# Designing an antibody Fv against ribosomal protein uL29

The target, large ribosomal subunit protein uL29 from the Terrabacteria group: MEALLQLDHDGLAEELESAHRELFNLRFQASTSQLTDISELKKARRQIARIKTLIRTRELEEEGNVGISIEE

The starting Fv: VH: QVQLVQSGAEVKKPGASVKVSCKASGYTGTSYKDSWVRQAPGQGIEWMGWIDALVPKTNYAQKVQGRVTMTTDRSTSTAYMDLRSLRSDDTAVYYCARTIYSYDSSSYGYNRKMVWGQGTTVTVSS VL: DVVMTQSPLSLPVTLGQPASISCRSSQSLVNNNGNTRLNWFQQRPGQSPRRLIYKVSNRDSGVPDRFSGSGSGTDFTLKISRVEAEDVGFYYCMQSTFDPYTFGGGTKVEIK

The predicted pose of the binder on its target:
């Protein structure tokens, strides 16, 4: 989480893309009986959710600011 | 279809300031980064800075650090670049560009689309 | 600052033939997270720049598949598989891995 908070837009996009690729690879390994630790699927899903939640939270904060006059 | 429309040409004297606007239409989200570049006559492209609406964060090229401010007015979907203490070597065409980020659930990808304004000529002469 | 060096500076091409533009950076463009943000831009005469490629090899939306990017570390290439008349103009590489973002000097592509 701390490392994610330091990322700009491009960094967050890259992390999300990487996490989805990891989940796809784990699903493929599971479908071919090559996955030895099934908890890795849950960890991968949690990482995607964490990144999406951060992006969505920031989007909601900015949308709230759009509806308010900004003196800065 | 996203479009960026910039303010009109400016003629300024050394020491003055210029504020170039860049109005976006066709996009209402907050997942974007606006970049500003300039191109002096007959020259290549020089990066000036960016503003990331999501973080939020700004970053300016060292050459213009201290003389430039980049802002966004989200209520009007307009970005601004304010360049102060103008010099003759600031004469250039100034461009804004918006990178829009979106999640594509069908491909599990995070898409990027970049759109450019038409340019604003700023001439600094005495 | 990261210096971006393009070659050639001028590239006369024959319509329908391939073209290749080289870009070299003064330091590796791979960041601490393993990402390489090397971009290619096209600027047709009298027009705004247009991004063709991001992150070395990803084509931007609406960019024809005759454009491709490749490379790693400090050496990068933009290829046009079959040059068309509309491809005339200037091409710039740009790194956005490190601040400040820096552009190459440009390559002029023209039909001979």

The site is largely helical and acidic, spanning target Q6 to H20 and K52 to G64. Binder residues are marked HC (heavy chain) or LC (light chain) and numbered sequentially along each chain; unmarked residues are the target's. All structures and binding effects are model predictions, and experiments might disagree.

## The HC loops

What does Y to F at HC position 108 do? The starting design, our current lead, has no reliable pose, so this CDR-H3 tyrosine's partners are unknown. Predicted binding hardly changes, and removing the hydroxyl leaves the pose unresolved.

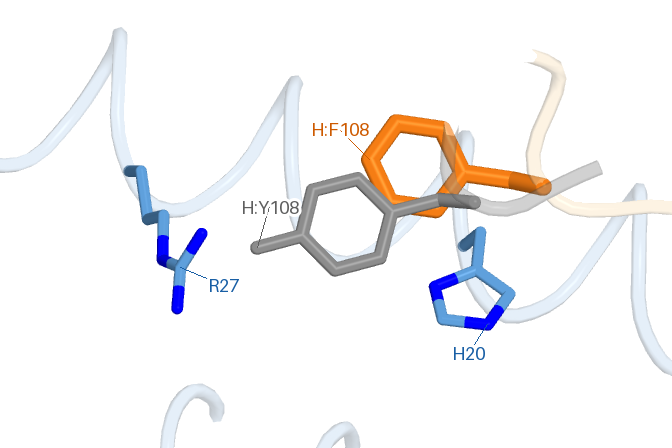
HC Y108F near H20 and R27, with the old side chain gray, the new one orange and target residues blue. In every panel, a dashed line is a polar contact in that particular model; only those that persist from model to model count as bonds in the text.

What about D to L at HC position 52, in CDR-H2, with Y to H at HC position 101, in CDR-H3? Neither original residue has dependable contacts. The mutant is predicted to bind worse, and without a credible pose the cause is unclear.

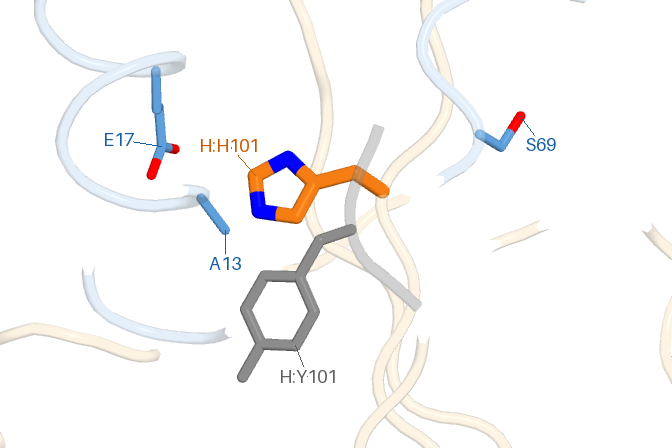
HC Y101H near A13, E17 and S69, with the old binder laid onto the new pose.

And Y to R at HC position 101 alone? The tyrosine's contacts are still unknown. This too is predicted to bind worse. The pose remains uncertain, but added positive charge here evidently does not help.

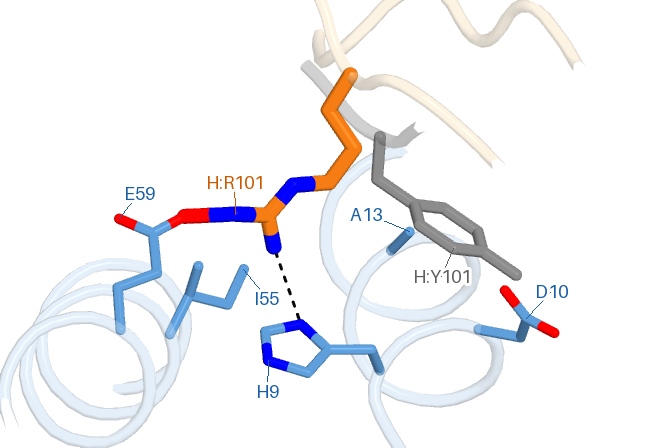
HC Y101R near H9, D10, A13, I55 and E59.

What comes of P to W at HC position 56 with G to Q at HC position 109? These residues, in CDR-H2 and CDR-H3, have no established partners. The mutant is predicted to bind far better and becomes the current lead. In the pose that emerges, HC W56 rests against G64 and V66, while HC Q109 grazes E17. Added surface or altered loop shapes could be responsible, and neither mutation can be credited alone.

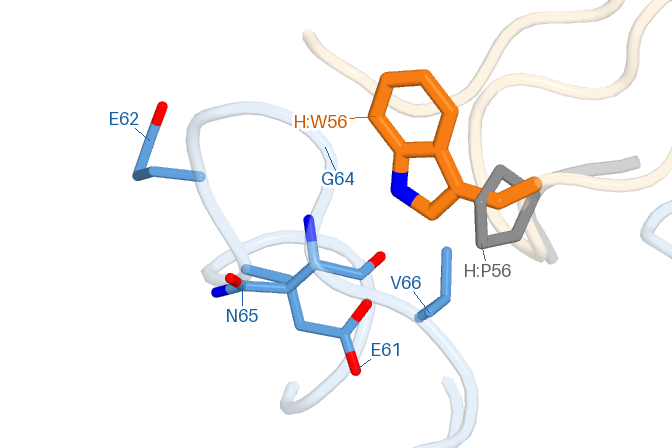
HC P56W near E61, E62, G64, N65 and V66.

## Across both chains

How does Y to W at HC position 110 fare with R to S at LC position 37? The tyrosine lies against A13, L16 and I55, its backbone hydrogen bonding to E17, and the CDR-L1 arginine forms a salt bridge with E14. The pair is predicted to bind far worse, and the pose becomes unreliable. Crowding by the larger ring, the lost charge, or both may be to blame.

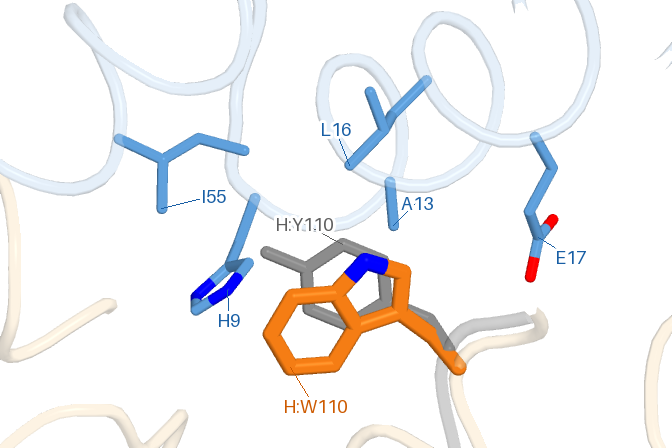
HC Y110W near H9, A13, L16, E17 and I55, with the mutant laid onto the earlier pose.

What follows from W to Y at HC position 56? The tryptophan covers G64 and V66. Binding is predicted to stay about level. Tyrosine reaches the same residues plus N65, so either ring seems to serve.

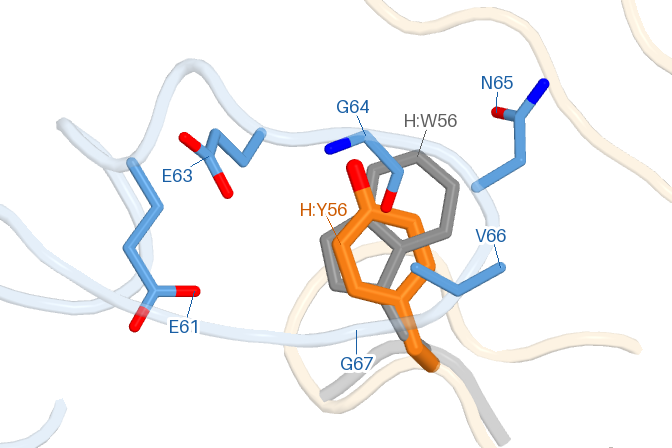
HC W56Y near the target stretch from E63 to G67.

## Around D8 and H9

What happens with K to I at HC position 33? This CDR-H1 lysine forms salt bridges with D8 and D10. The mutant is predicted to bind far worse. Isoleucine makes no lasting contact and HC R74 loses its hydrogen bond to the E59 backbone, although HC R112 pairs with D10. The aspartates probably need a positive partner at this spot.

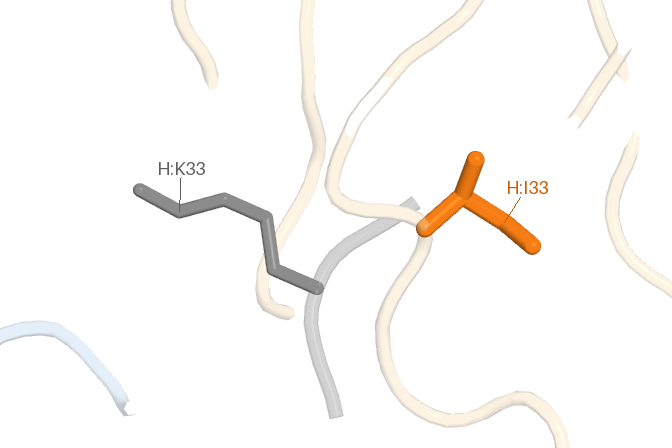
HC K33I, with the old binder laid onto the new pose and no target residue close enough to draw.

What about D to N at HC position 52? The aspartate sits against H9 and hydrogen bonds to its backbone, close to the like charge of D8. Asparagine is predicted to bind far worse, with no trustworthy pose. Relieving repulsion does not pay here, perhaps because the carboxylate is the stronger hydrogen bond acceptor.

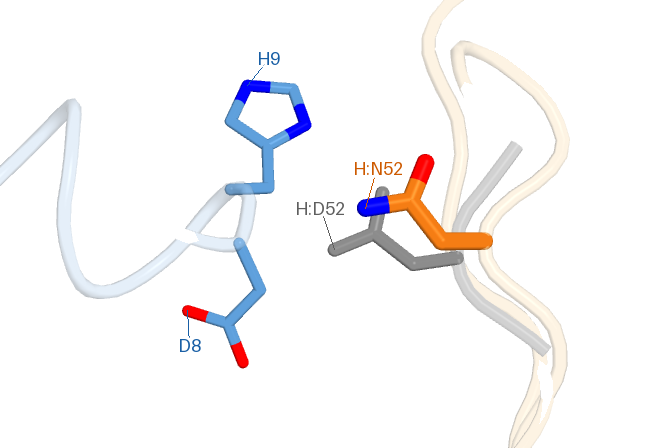
HC D52N near D8 and H9, with the mutant laid onto the earlier pose.

## CDR-L1 and E14

What do N to L at LC position 31 and R to F at LC position 37 do together? The asparagine brushes E14, and the arginine pairs with its charge. This mutant is predicted to bind worse. Leucine has no stable contact, phenylalanine only skims E14, and the salt bridges from HC K33 to D8 and LC K55 to E17 disappear. HC R112 picks up D10 and E14, but hydrophobic groups seem poor partners for this acidic patch.

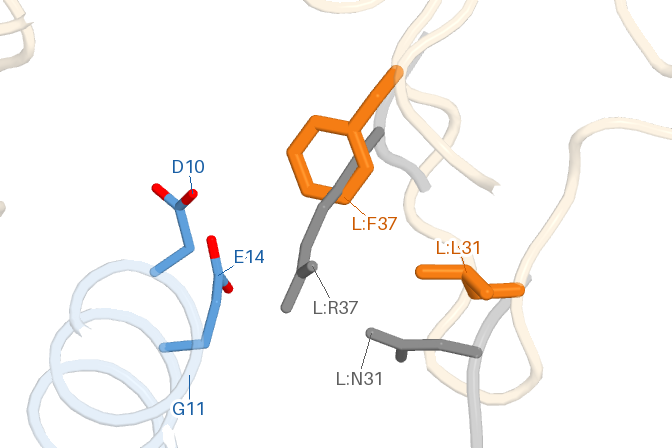
LC R37F and N31L near D10, G11 and E14.

How does N to Q at LC position 35 compare? The asparagine leans on E14. Predicted binding is essentially unchanged. Glutamine makes the same contact, suggesting room for a longer amide.

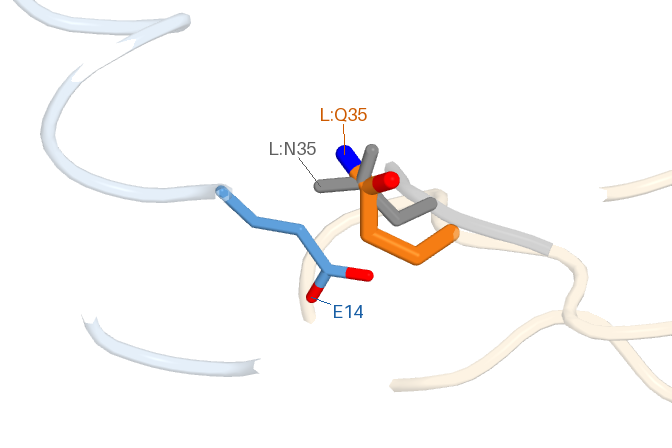
LC N35Q beside E14.

## Across the helical face

What results from Y to R at HC position 103 with N to K at LC position 31? The tyrosine contacts L16 and K52 and hydrogen bonds to H20, while the asparagine is at the fringe of E14. The combination is predicted to bind worse. Arginine only grazes L16, K52, I55 and E59, lysine gets no better hold on E14, and HC K33 loses D8. Lost aromatic packing is a plausible cause, though the mutations are not separated.

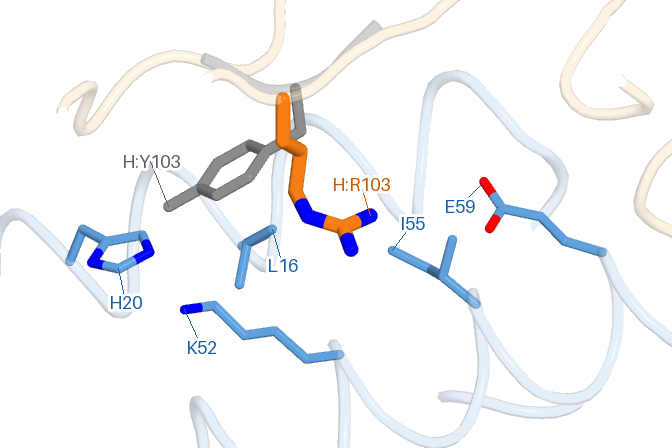
HC Y103R near L16, H20, K52, I55 and E59.

What does Y to R at HC position 32 bring? This CDR-H1 tyrosine has only a glancing contact with H9. The mutant is predicted to bind far worse. Arginine also just brushes H9, but HC T30 and HC R74 lose hydrogen bonds to the backbone around R58 and E59, and contacts move toward E62. The tyrosine may support the loop's shape.

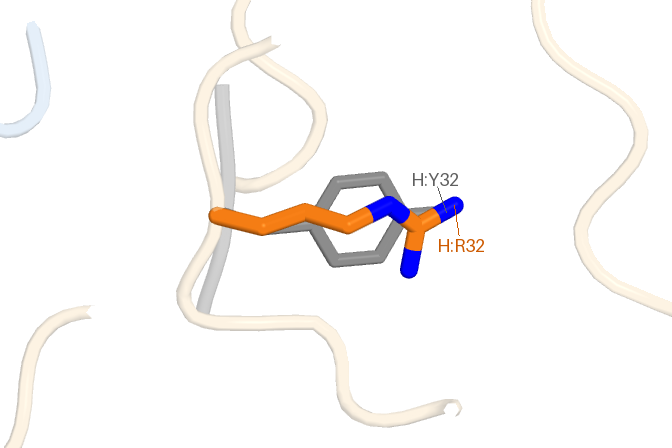
HC Y32R, with no target residue close enough to draw.

And V to D at HC position 55 with N to K at LC position 33? The valine nestles against D8 and R58, and the asparagine hydrogen bonds to E15. Together they are predicted to bind worse. Aspartate hardly reaches R58, lysine hardly reaches E15, and LC K55 loses its salt bridge to E17. Another acid near D8 may be unwelcome, but either mutation could be responsible.

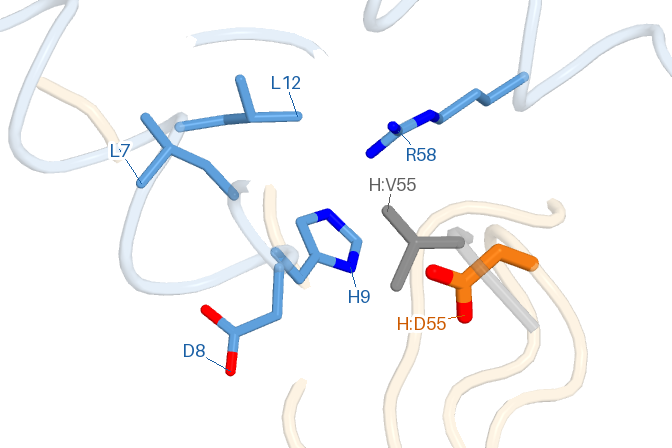
HC V55D near L7, D8, H9, L12 and R58.

What is the effect of R to Y at HC position 112? This CDR-H3 arginine forms a salt bridge with E17. The mutant is predicted to bind better and takes over as the current lead. Tyrosine settles on A13, HC Y110 gains packing on E17, and LC N31 and LC K55 engage E14, although some packing on K52 and I55 is lost. Covering the small alanine may be worth more than an exposed charge pair.

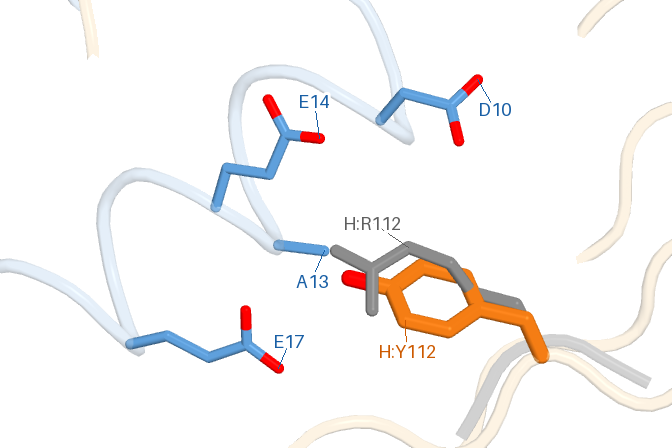
HC R112Y near D10, A13, E14 and E17.

## The acidic patch and its surroundings

What happens with K to R at HC position 33? The lysine still bridges D8 and D10. Arginine is predicted to bind worse. It keeps those salt bridges, but LC N33 loses its hydrogen bond to E14 and LC K55 its salt bridge to E17. The bulkier group may nudge the interface, so charge alone seems insufficient.

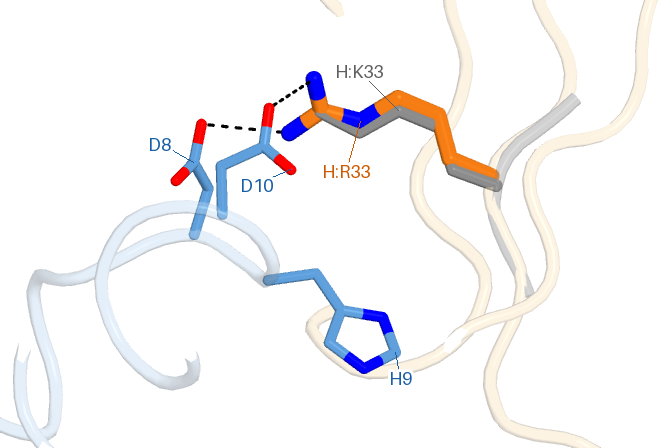
HC K33R near D8, H9 and D10.

How about K to L at HC position 57? This CDR-H2 lysine hydrogen bonds to the Q6 backbone. Predicted binding stays much the same. Leucine instead meets S69 and I70 in the target's tail, possibly an even trade.

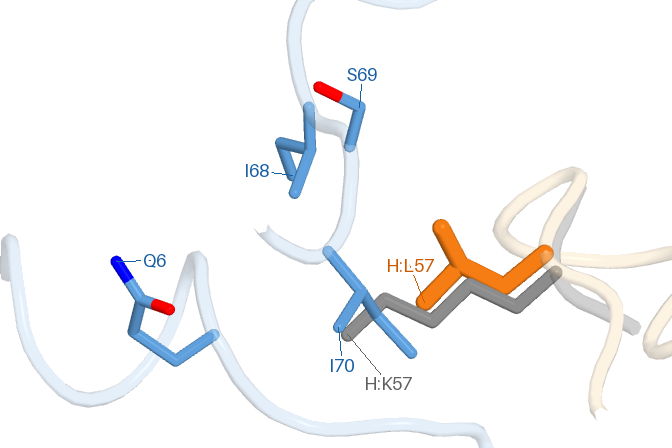
HC K57L near Q6, I68, S69 and I70.

What does Y in place of R at LC position 37 do? The arginine rests on D10 and forms a salt bridge with E14. This mutant is predicted to bind far worse. Tyrosine touches and hydrogen bonds to E14, but the pose shifts, pulling HC Y112 off A13 and costing LC N35 and LC K55 their packing on E14. As the serine and phenylalanine mutants also suggest, the positive charge appears important.

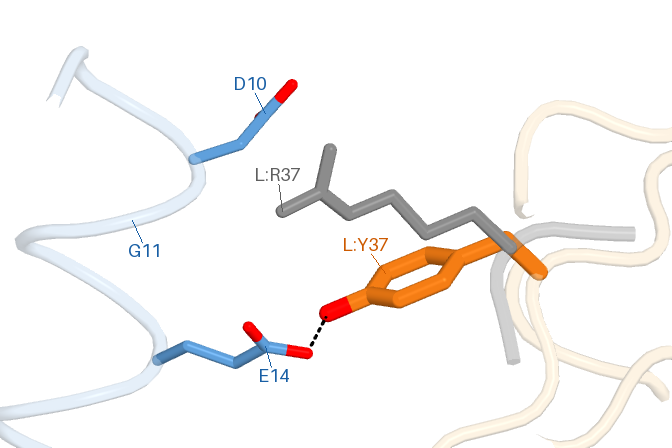
LC R37Y near D10, G11 and E14.

What comes of Y to W at HC position 103? The tyrosine lies on L16 and H20, hydrogen bonding to the histidine. Tryptophan is predicted to bind better, making this mutant the current lead. It gives up the hydrogen bond but spans L16, E17 and H20, so broader packing probably outweighs the loss.

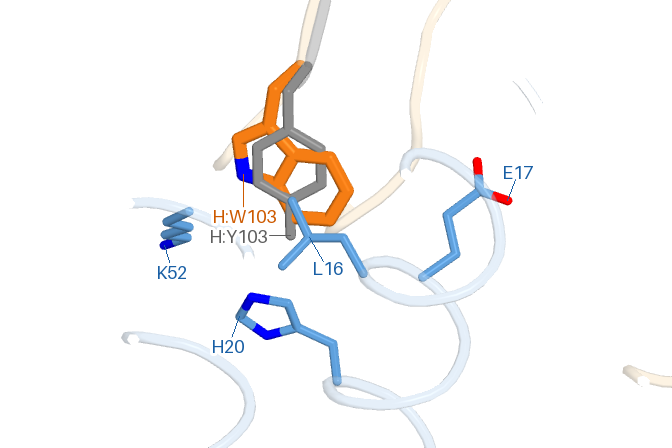
HC Y103W near L16, E17, H20 and K52.

## What the target wants

The best design carries HC P56W, Y103W, G109Q and R112Y. It has a confidently modelled interface and is predicted to bind far better than the start.

Its sequence: VH: QVQLVQSGAEVKKPGASVKVSCKASGYTGTSYKDSWVRQAPGQGIEWMGWIDALVWKTNYAQKVQGRVTMTTDRSTSTAYMDLRSLRSDDTAVYYCARTIYSWDSSSYQYNYKMVWGQGTTVTVSS VL: DVVMTQSPLSLPVTLGQPASISCRSSQSLVNNNGNTRLNWFQQRPGQSPRRLIYKVSNRDSGVPDRFSGSGSGTDFTLKISRVEAEDVGFYYCMQSTFDPYTFGGGTKVEIK

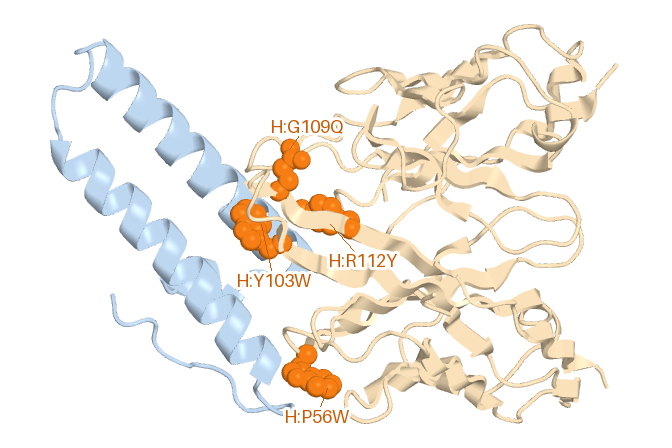
The final complex, with the target pale blue, the binder pale orange and side chains that differ from the start as orange spheres.

The predictions favor specific positive partners for the acidic patch: lysine at HC 33 for D8 and D10, and arginine at LC 37 for E14, supported by LC K55 and the CDR-L1 asparagines. Over A13, L16, E17 and H20 they favor aromatic rings, namely HC W103, Y110 and Y112. Around H9 they favor keeping HC D52, Y32 and Y101, while HC T30 and the framework's HC R74 hold the backbone near E59.

There is some latitude at HC 56, where tryptophan and tyrosine perform alike, and at HC 57 and LC 35. The predictions argue against removing the charge at HC 33, HC 52 or LC 37, and against adding arginine simply because the target is acidic.